# Shaping a nanobody against TBC1 domain family member 25

An arginine stands on a helix of TBC1 domain family member 25, from perching birds (Passeriformes), beside a histidine and a patch of greasy side chains. Here a script swaps residues in a nanobody aimed at that site. Nothing is tested at the bench: the structures and all effects on binding are a model's predictions.

Target sequence, possibly a single domain: MAAAAGGGVSPGGGAALEEESEVVRVRVKKSEGQQPPEFRSFAVDPQITSLDVLQHILARAFDLQGKKSFSLSFAARDGQGQDTFVPLLSDSDLVTAFTWARPILRLRLDVRNPPESE

Starting nanobody: QVQLVESGGGLVQAGGSLRLSCAASGRTSSIDNMGWFRQAQGKEREFVATILIFIGRTYYTNSVKGRFTISRDDATNTVYLQMNSLKPEDTAIYYCAANVNIFLWRPSKADAYDYWGQGTQVTVSS

Predicted complex (target, then binder):
């Protein structure tokens, strides 16, 4: 049986969603300078969670909208079983990250700068 | 504290078109996505379409893809559902919904939406 094509981003036409979808559980560690790390957990539908959507969710969750920039990476295990953090820079990186979400997608959010302006 | 008001429903012949509107008011800056659901008599409310407010991406249930288009006017906080090539199976009460809850991101499921309009009837005659 041919694999069902999942939804994707289509300019102007939108994507069709499959009626059944699995949520991916996400745990995020936020690091900002010398402050204690903060953690948030949530669930996302991978069919509709592109990188820009994820960035929006995280900016709201950690109150970073419009004031701070941050970078994202996800935990993947290398061939020796150690965690390594892979940057999330594109939607294809995020698709890869969802593949490694076993049982939870672990993200690191690093706040890169102090507020740059008002 | 978001209020949603639908309009544009009515009676139309099969093959015809209607455009639904959903005007949002109140604390609309917290809305992450707005969508349309429908409920036919004797059935459960089902997902139709959603638009992500901050980036404009759109998603549809399979039975309406290619016939329905969701869009947004940022200036008026209004979301539209253009329904073309209507079929009797599209007869339902159509509800607008808004999601402000980022901790459960499932825009195709009714339980992810915090605010709902009263609904507007669409009837498609054969």
């Amino acid at each position: 049986m041919a694999a069902a094509a999942g939804g994707g981003v289509s300019p102007g036409g939108g994507a069709a969603l499959e009626e059944e979808s699995e949520v991916v559980r996400v745990r995020v560690k936020k690091s900002e300078g010398q402050q204690p790390p903060e953690f948030r957990s949530f669930a996302v539908d991978p069919q509709i969670t592109s990188l820009d959507v994820l960035q929006h969710i995280l900016a709201r969750a950690f109150d970073l909208q419009g004031k701070k920039s941050f970078s994202l990476s996800f935990a993947a295990r290398d061939g020796q079983g150690q965690d390594t953090f892979v940057p999330l820079l594109s939607d294809s990186d995020l698709v890869t990250a969802f593949t490694w979400a076993r049982p939870i997608l672990r993200l690191r959010l690093d706040v890169r700068n102090p507020p740059e302006s008002e | 504290q978001v209020q949603l008001v639908e309009s544009g429903g009515g009676l139309v012949q099969a093959g015809g078109s209607l455009r639904l509107s959903c005007a949002a008011s109140g604390r609309t800056s917290s809305i992450d996505n707005m969508g349309w659901f429908r409920q036919a008599q004797g059935k459960e409310r089902e997902f139709v379409a959603t638009i992500l407010i901050f980036i404009g991406r759109t998603y549809y249930t399979n039975s309406v893809k290619g016939r329905f288009t969701i869009s947004r006017d940022d200036a008026t906080n209004t979301v539209y559902l253009q329904m073309n090539s209507l079929k009797p199976e599209d007869t339902a009460i159509y509800y607008c919904a808004a999601n402000v809850n980022i901790f459960l991101w499932r825009p195709s499921k009714a339980d992810a939406y915090d605010y709902w309009g009263q609904g507007t009837q669409v009837t498609v005659s054969s």

Numbering runs sequentially along each chain, not by an antibody scheme. Each candidate is compared with the working design, the best so far.

1. What does D32F/F103E do? The binder's D32, in CDR1, bonds with the target's H56 and R60, while F103, in CDR3, rests on the target's F42. The pair is predicted to be very helpful and becomes the working design. F32 lies against the target's H56 and I57, and E103 adds a salt bridge to its R40. Covering the helix with a ring may beat pairing charges there, though neither swap is isolated.

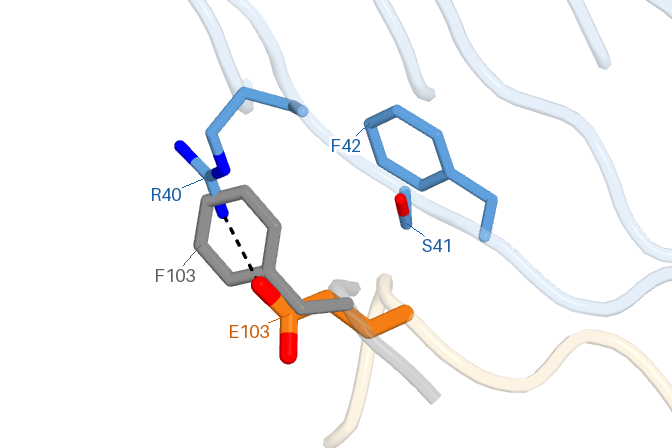
F103E beside the target's R40 and F42, with the old side chain gray, the new one orange and target residues blue. Each close-up shows one of several predicted models, with close polar atoms joined by dashes; the text follows the consensus of the predictions, so the two can differ.

2. How about aspartates at both positions, F32D/E103D? They replace the ring on the target's H56 and I57 and the glutamate reaching its R40. This is predicted to be very harmful. Both form salt bridges, but their contacts with the target's I57 and F42 vanish, suggesting that charge pairing cannot replace nonpolar contact here.

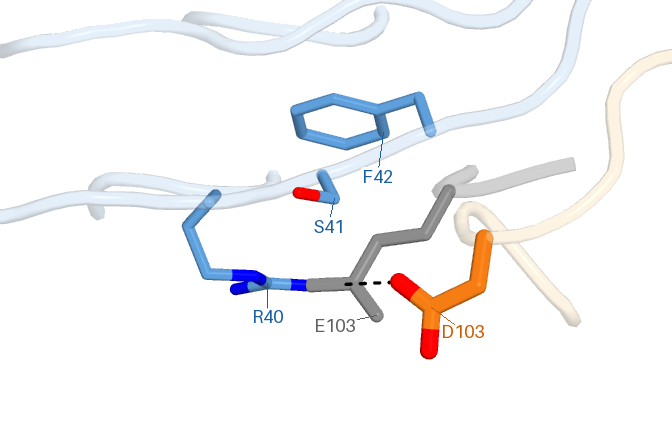
E103D near the target's R40 and F42.

3. What comes of L52K/R106S? The binder's L52, in CDR2, touches the target's V53, and R106, in CDR3, its V23. The prediction is strongly harmful. The model cannot place this binder reliably, so no contacts explain why, though lysine seems a poor neighbor for valine.

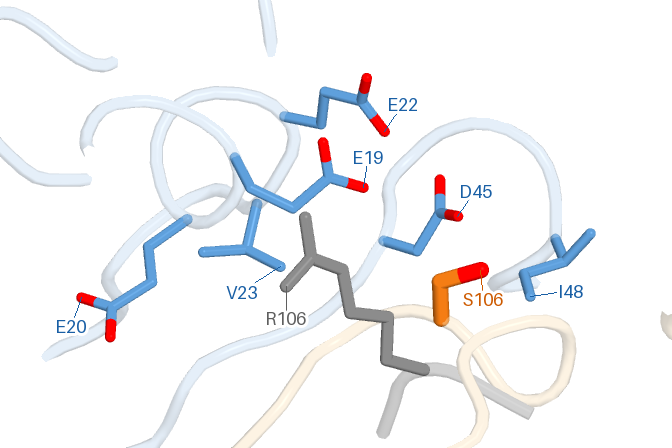
R106S with the target's E22, V23 and D45.

4. Where does W105R/R106K lead? The binder's W105 covers the target's V44, T49, V53 and I57 and pairs backbones with A43 and D45, while R106 meets its V23. Great harm is predicted. K106 finds hydrogen bonds to the target's E19 and S21, but R105 holds nothing consistently. The greasy patch probably needs its ring.

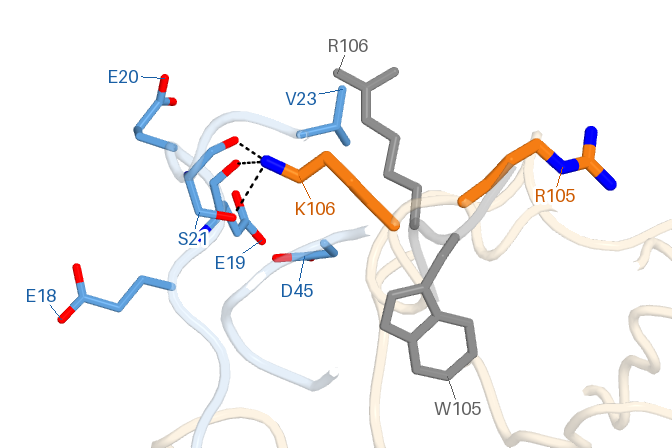
W105R/R106K near the target's E19, S21 and V23.

5. What happens with S29N/F32W? In CDR1, S29 grazes the target's R60, and F32 covers its H56 and I57. The candidate is predicted to be very harmful. W32 extends to the target's R60 and N29 still only brushes it, while CDR3 loses contacts with its A43 and I48. The larger ring may unseat the binder.

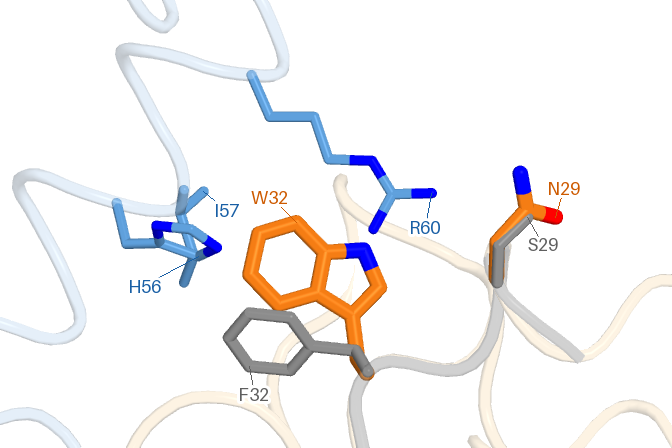
S29N/F32W by the target's H56, I57 and R60.

6. And I102Y/W105G? The binder's I102 leans on the target's R60 and A61, and W105 spans the greasy patch. These swaps come out as highly harmful in the prediction. Y102 keeps both partners, but G105 only skims the surface, and the binder's E103 loses its backbone bond to the target's A43. The missing ring is the likelier cause.

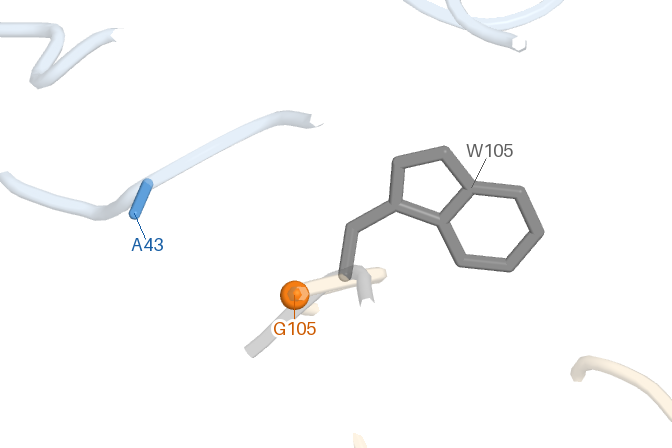
W105G next to the target's A43.

7. How does Y59F/I102D fare? The binder's Y59 rests on the target's I48, and I102 on its R60 and A61. The model predicts a very harmful effect. F59 hardly reaches the target's I48, and D102 trades close packing for a salt bridge to its R60. Either loss could be responsible.

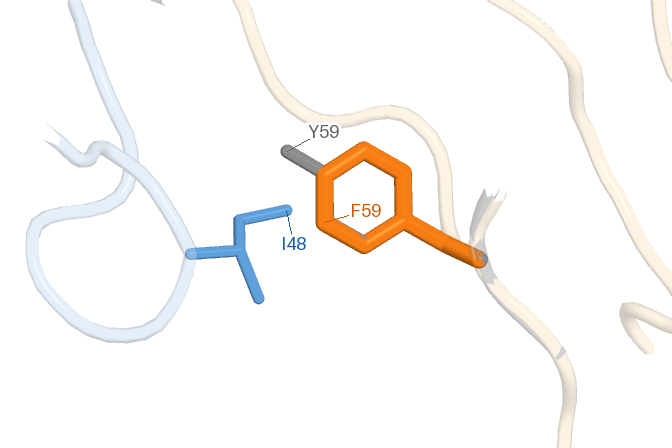
Y59F beside the target's I48.

8. What about S29W/F32W? The binder's S29 just reaches the target's R60, and F32 sits against its H56 and I57. This pair is predicted to be severely harmful. W29 makes a backbone bond to the target's R60, but W32 leaves its H56 and CDR3 loosens. Both W32 candidates fare badly, casting suspicion on that ring's size.

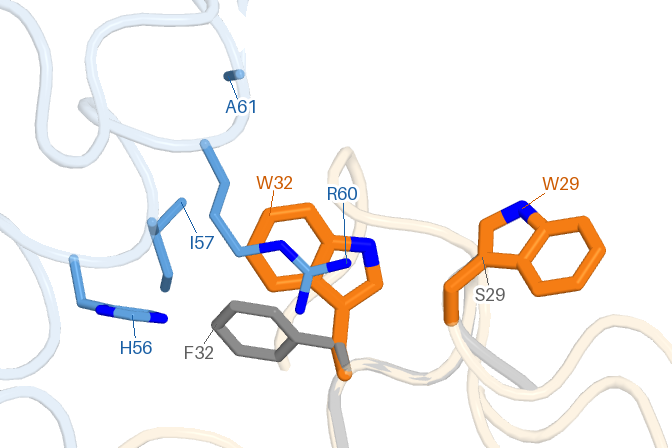
S29W/F32W with the target's H56, I57 and R60.

9. What is the effect of L52K/I102P? The binder's L52 contacts the target's V53, and I102 its R60 and A61. It is predicted to be very harmful, with no trustworthy binding arrangement. Lysine at 52 is again suspect, although proline could also distort CDR3.

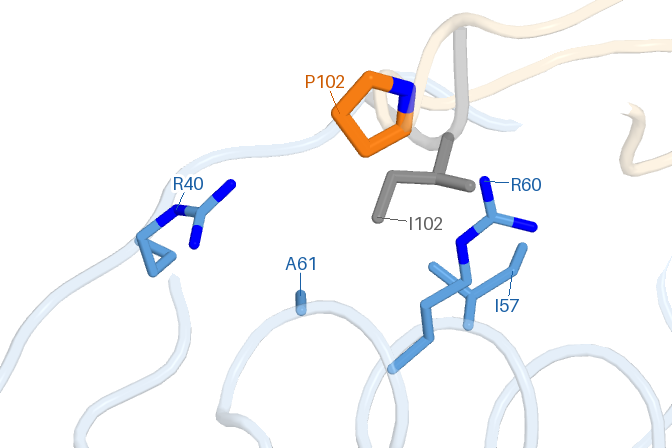
I102P near the target's I57, R60 and A61.

10. Does F32Y/K109Q change things? The binder's F32 lies on the target's H56 and I57, and K109 forms a salt bridge with its E19. The swaps are predicted to be harmful. Y32 moves over to the target's R60, and Q109 holds only the backbone of its E19. The added hydroxyl may displace the ring, but the lost charge could matter too.

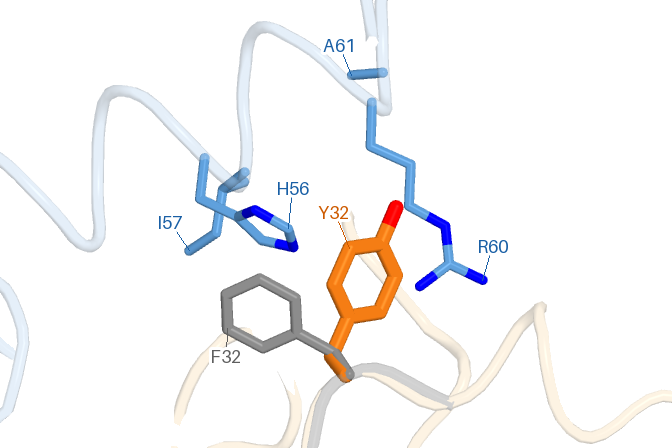
F32Y by the target's H56, I57 and R60.

11. What follows from I31V/L104R? The binder's I31 brushes the target's R60, and L104 sits on its A43. The predicted result is very harmful, and the complex is too uncertain to read. Arginine against a small nonpolar residue looks the more disruptive swap.

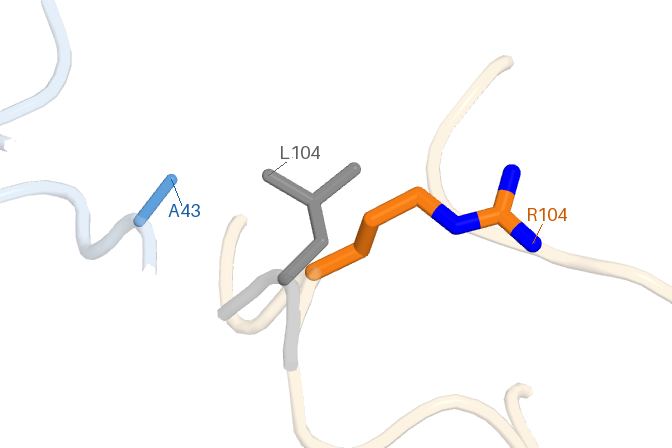
L104R beside the target's A43.

12. How does the site take F54Y/E103H? The binder's F54 touches the target's H56, while E103 engages its R40, F42 and A43. The pair is predicted to be harmless, without a gain, and is not kept. Y54 stays on the target's H56, and H103 retains only the backbone bond to its A43. The salt bridge from position 103 thus looks dispensable.

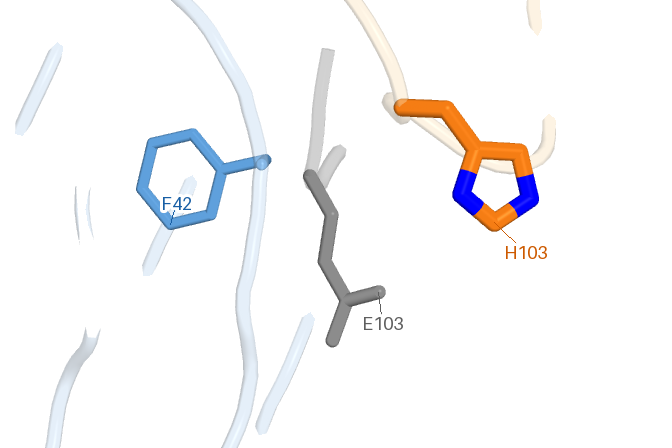
E103H next to the target's F42.

13. What does F54E/W105F bring? The binder's F54 leans on the target's H56, and W105 covers the patch around its V44 and I57. The model predicts a helpful change, and this becomes the working design. The binder shifts, with E54 hydrogen-bonding to the target's H56 and forming a salt bridge with its R60. F105 keeps the patch and both backbone bonds, so the smaller ring seems sufficient.

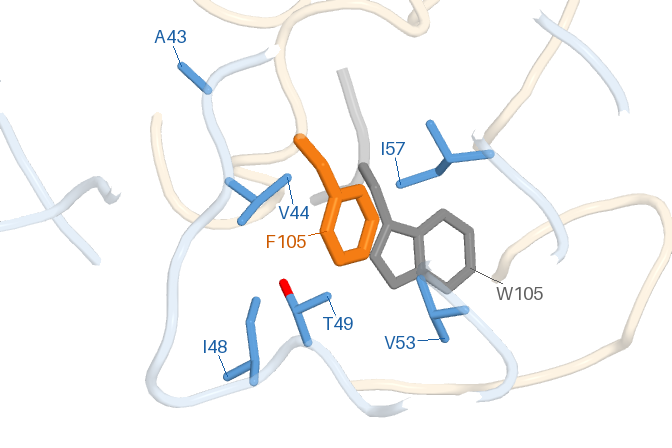
W105F among the target's V44, I48, V53 and I57.

14. What of L52I/K109R? The binder's L52 meets the target's V53, and K109 now only grazes its A4, L17 and E19. This candidate is predicted to be harmless but no better, so the working design stands. In a shifted pose, I52 keeps its partner and R109 hydrogen-bonds to the target's E19 and S21. Isoleucine apparently does the same greasy job as leucine.

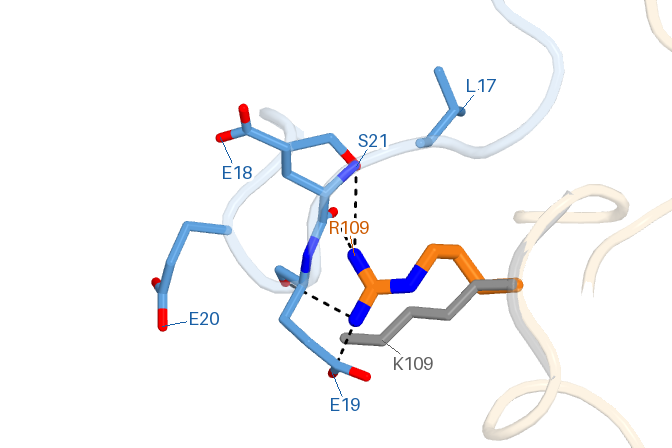
K109R near the target's E19 and S21.

15. How does L52E/R106P turn out? The binder's L52 rests on the target's V53, while R106 touches its V23 and pairs with E22. The swaps are predicted to be very harmful, leaving no dependable pose. Every charge tried at 52 accompanies this result, though always with a second swap.

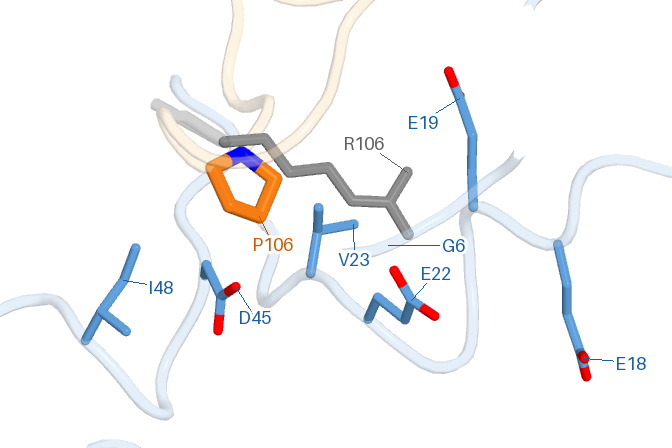
R106P with the target's E22, V23 and D45.

16. What results from S30W/E103V? The binder's S30 backbone bonds to the target's R60, and E103 contacts its R40, F42 and A43. Harmful is the prediction. Both backbone bonds survive, but the binder moves, V103 reaches neither R40 nor F42 on the target, and E54 loses its salt bridge. Bulk at 30 or branching at 103 may cause the shift.

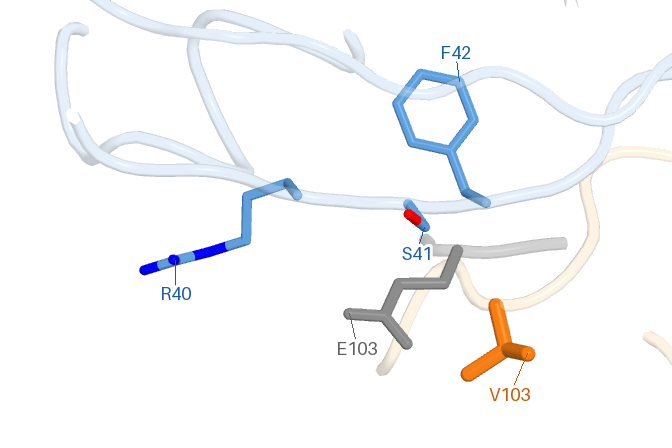
E103V beside the target's R40 and F42.

17. And I55L/N99Q? The binder's I55 sits against the target's V53 and H56, while N99 has no lasting partner there. The pair is predicted to be helpful and becomes the working design. L55 keeps the same neighbors and Q99 stays off the target, so their own contacts do not explain the gain. A shift in pose may: the binder's V100 backbone now bonds to the target's R60 and R106 pairs with its D45, although E54 loses its salt bridge.

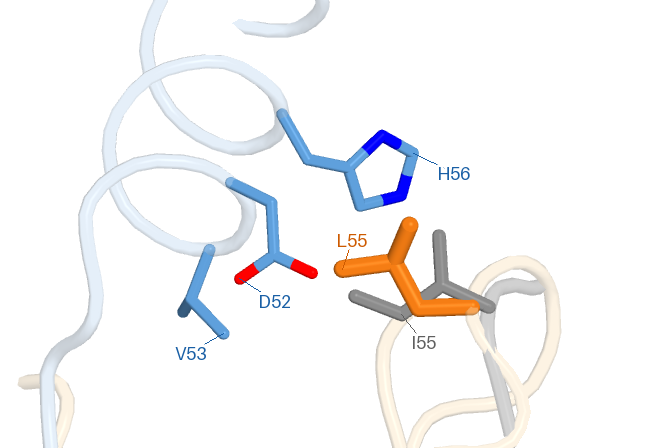
I55L by the target's D52, V53 and H56.

18. What do E103F/F105W do in this setting? The binder's E103 now holds only the backbone of the target's A43, and F105 covers the greasy patch. Restoring these starting residues is predicted to be harmless, with no gain, so they are not kept. The backbone bonds persist, and W105 also touches the target's T49. This hints that the earlier gains owe more to the binder's F32 and E54.

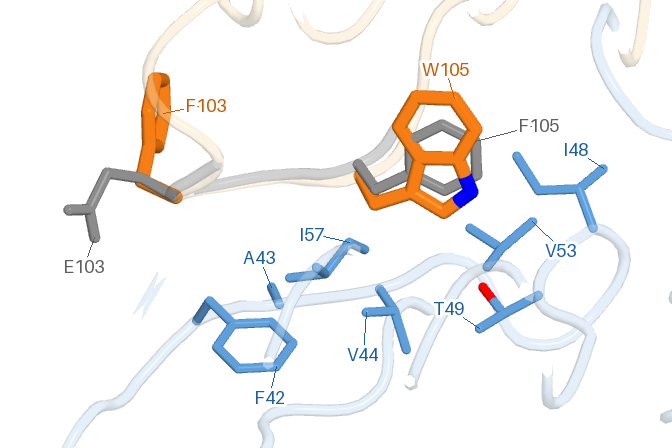
E103F/F105W with the target's F42, A43, V44 and I57.

The best design is candidate 17, carrying D32F/F54E/I55L/N99Q/F103E/W105F. It has a confidently modelled interface and is predicted to bind far better than the starting nanobody.

Final sequence: QVQLVESGGGLVQAGGSLRLSCAASGRTSSIFNMGWFRQAQGKEREFVATILIELGRTYYTNSVKGRFTISRDDATNTVYLQMNSLKPEDTAIYYCAAQVNIELFRPSKADAYDYWGQGTQVTVSS

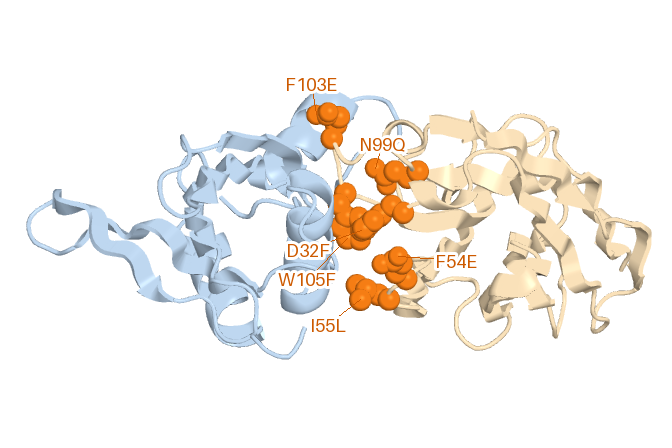
The final complex, with the target pale blue, the binder pale orange and side chains that differ from the start as orange spheres.

The predictions favor a binder that lays its CDR3 backbone along the target's A43 and D45 and sets phenylalanine or tryptophan at 105 on the target's V44, I48, V53 and I57. On the helix, they favor phenylalanine at binder position 32 and aliphatic side chains at 52, 55 and 102, with glutamate at 54 beside the target's H56. The binder's Y59 and L104 cover the target's I48 and A43, while its R57 and R106 pair with the target's D52 and D45. Binder position 103 tolerates glutamate, histidine or phenylalanine.

Since swaps come in pairs, the warnings are inferences. The predictions disfavor charges at binder positions 52, 102 and 104, loss of the ring at 105, and aspartate or larger rings at 32. Above all, they discourage giving up nonpolar contact just to gain a salt bridge.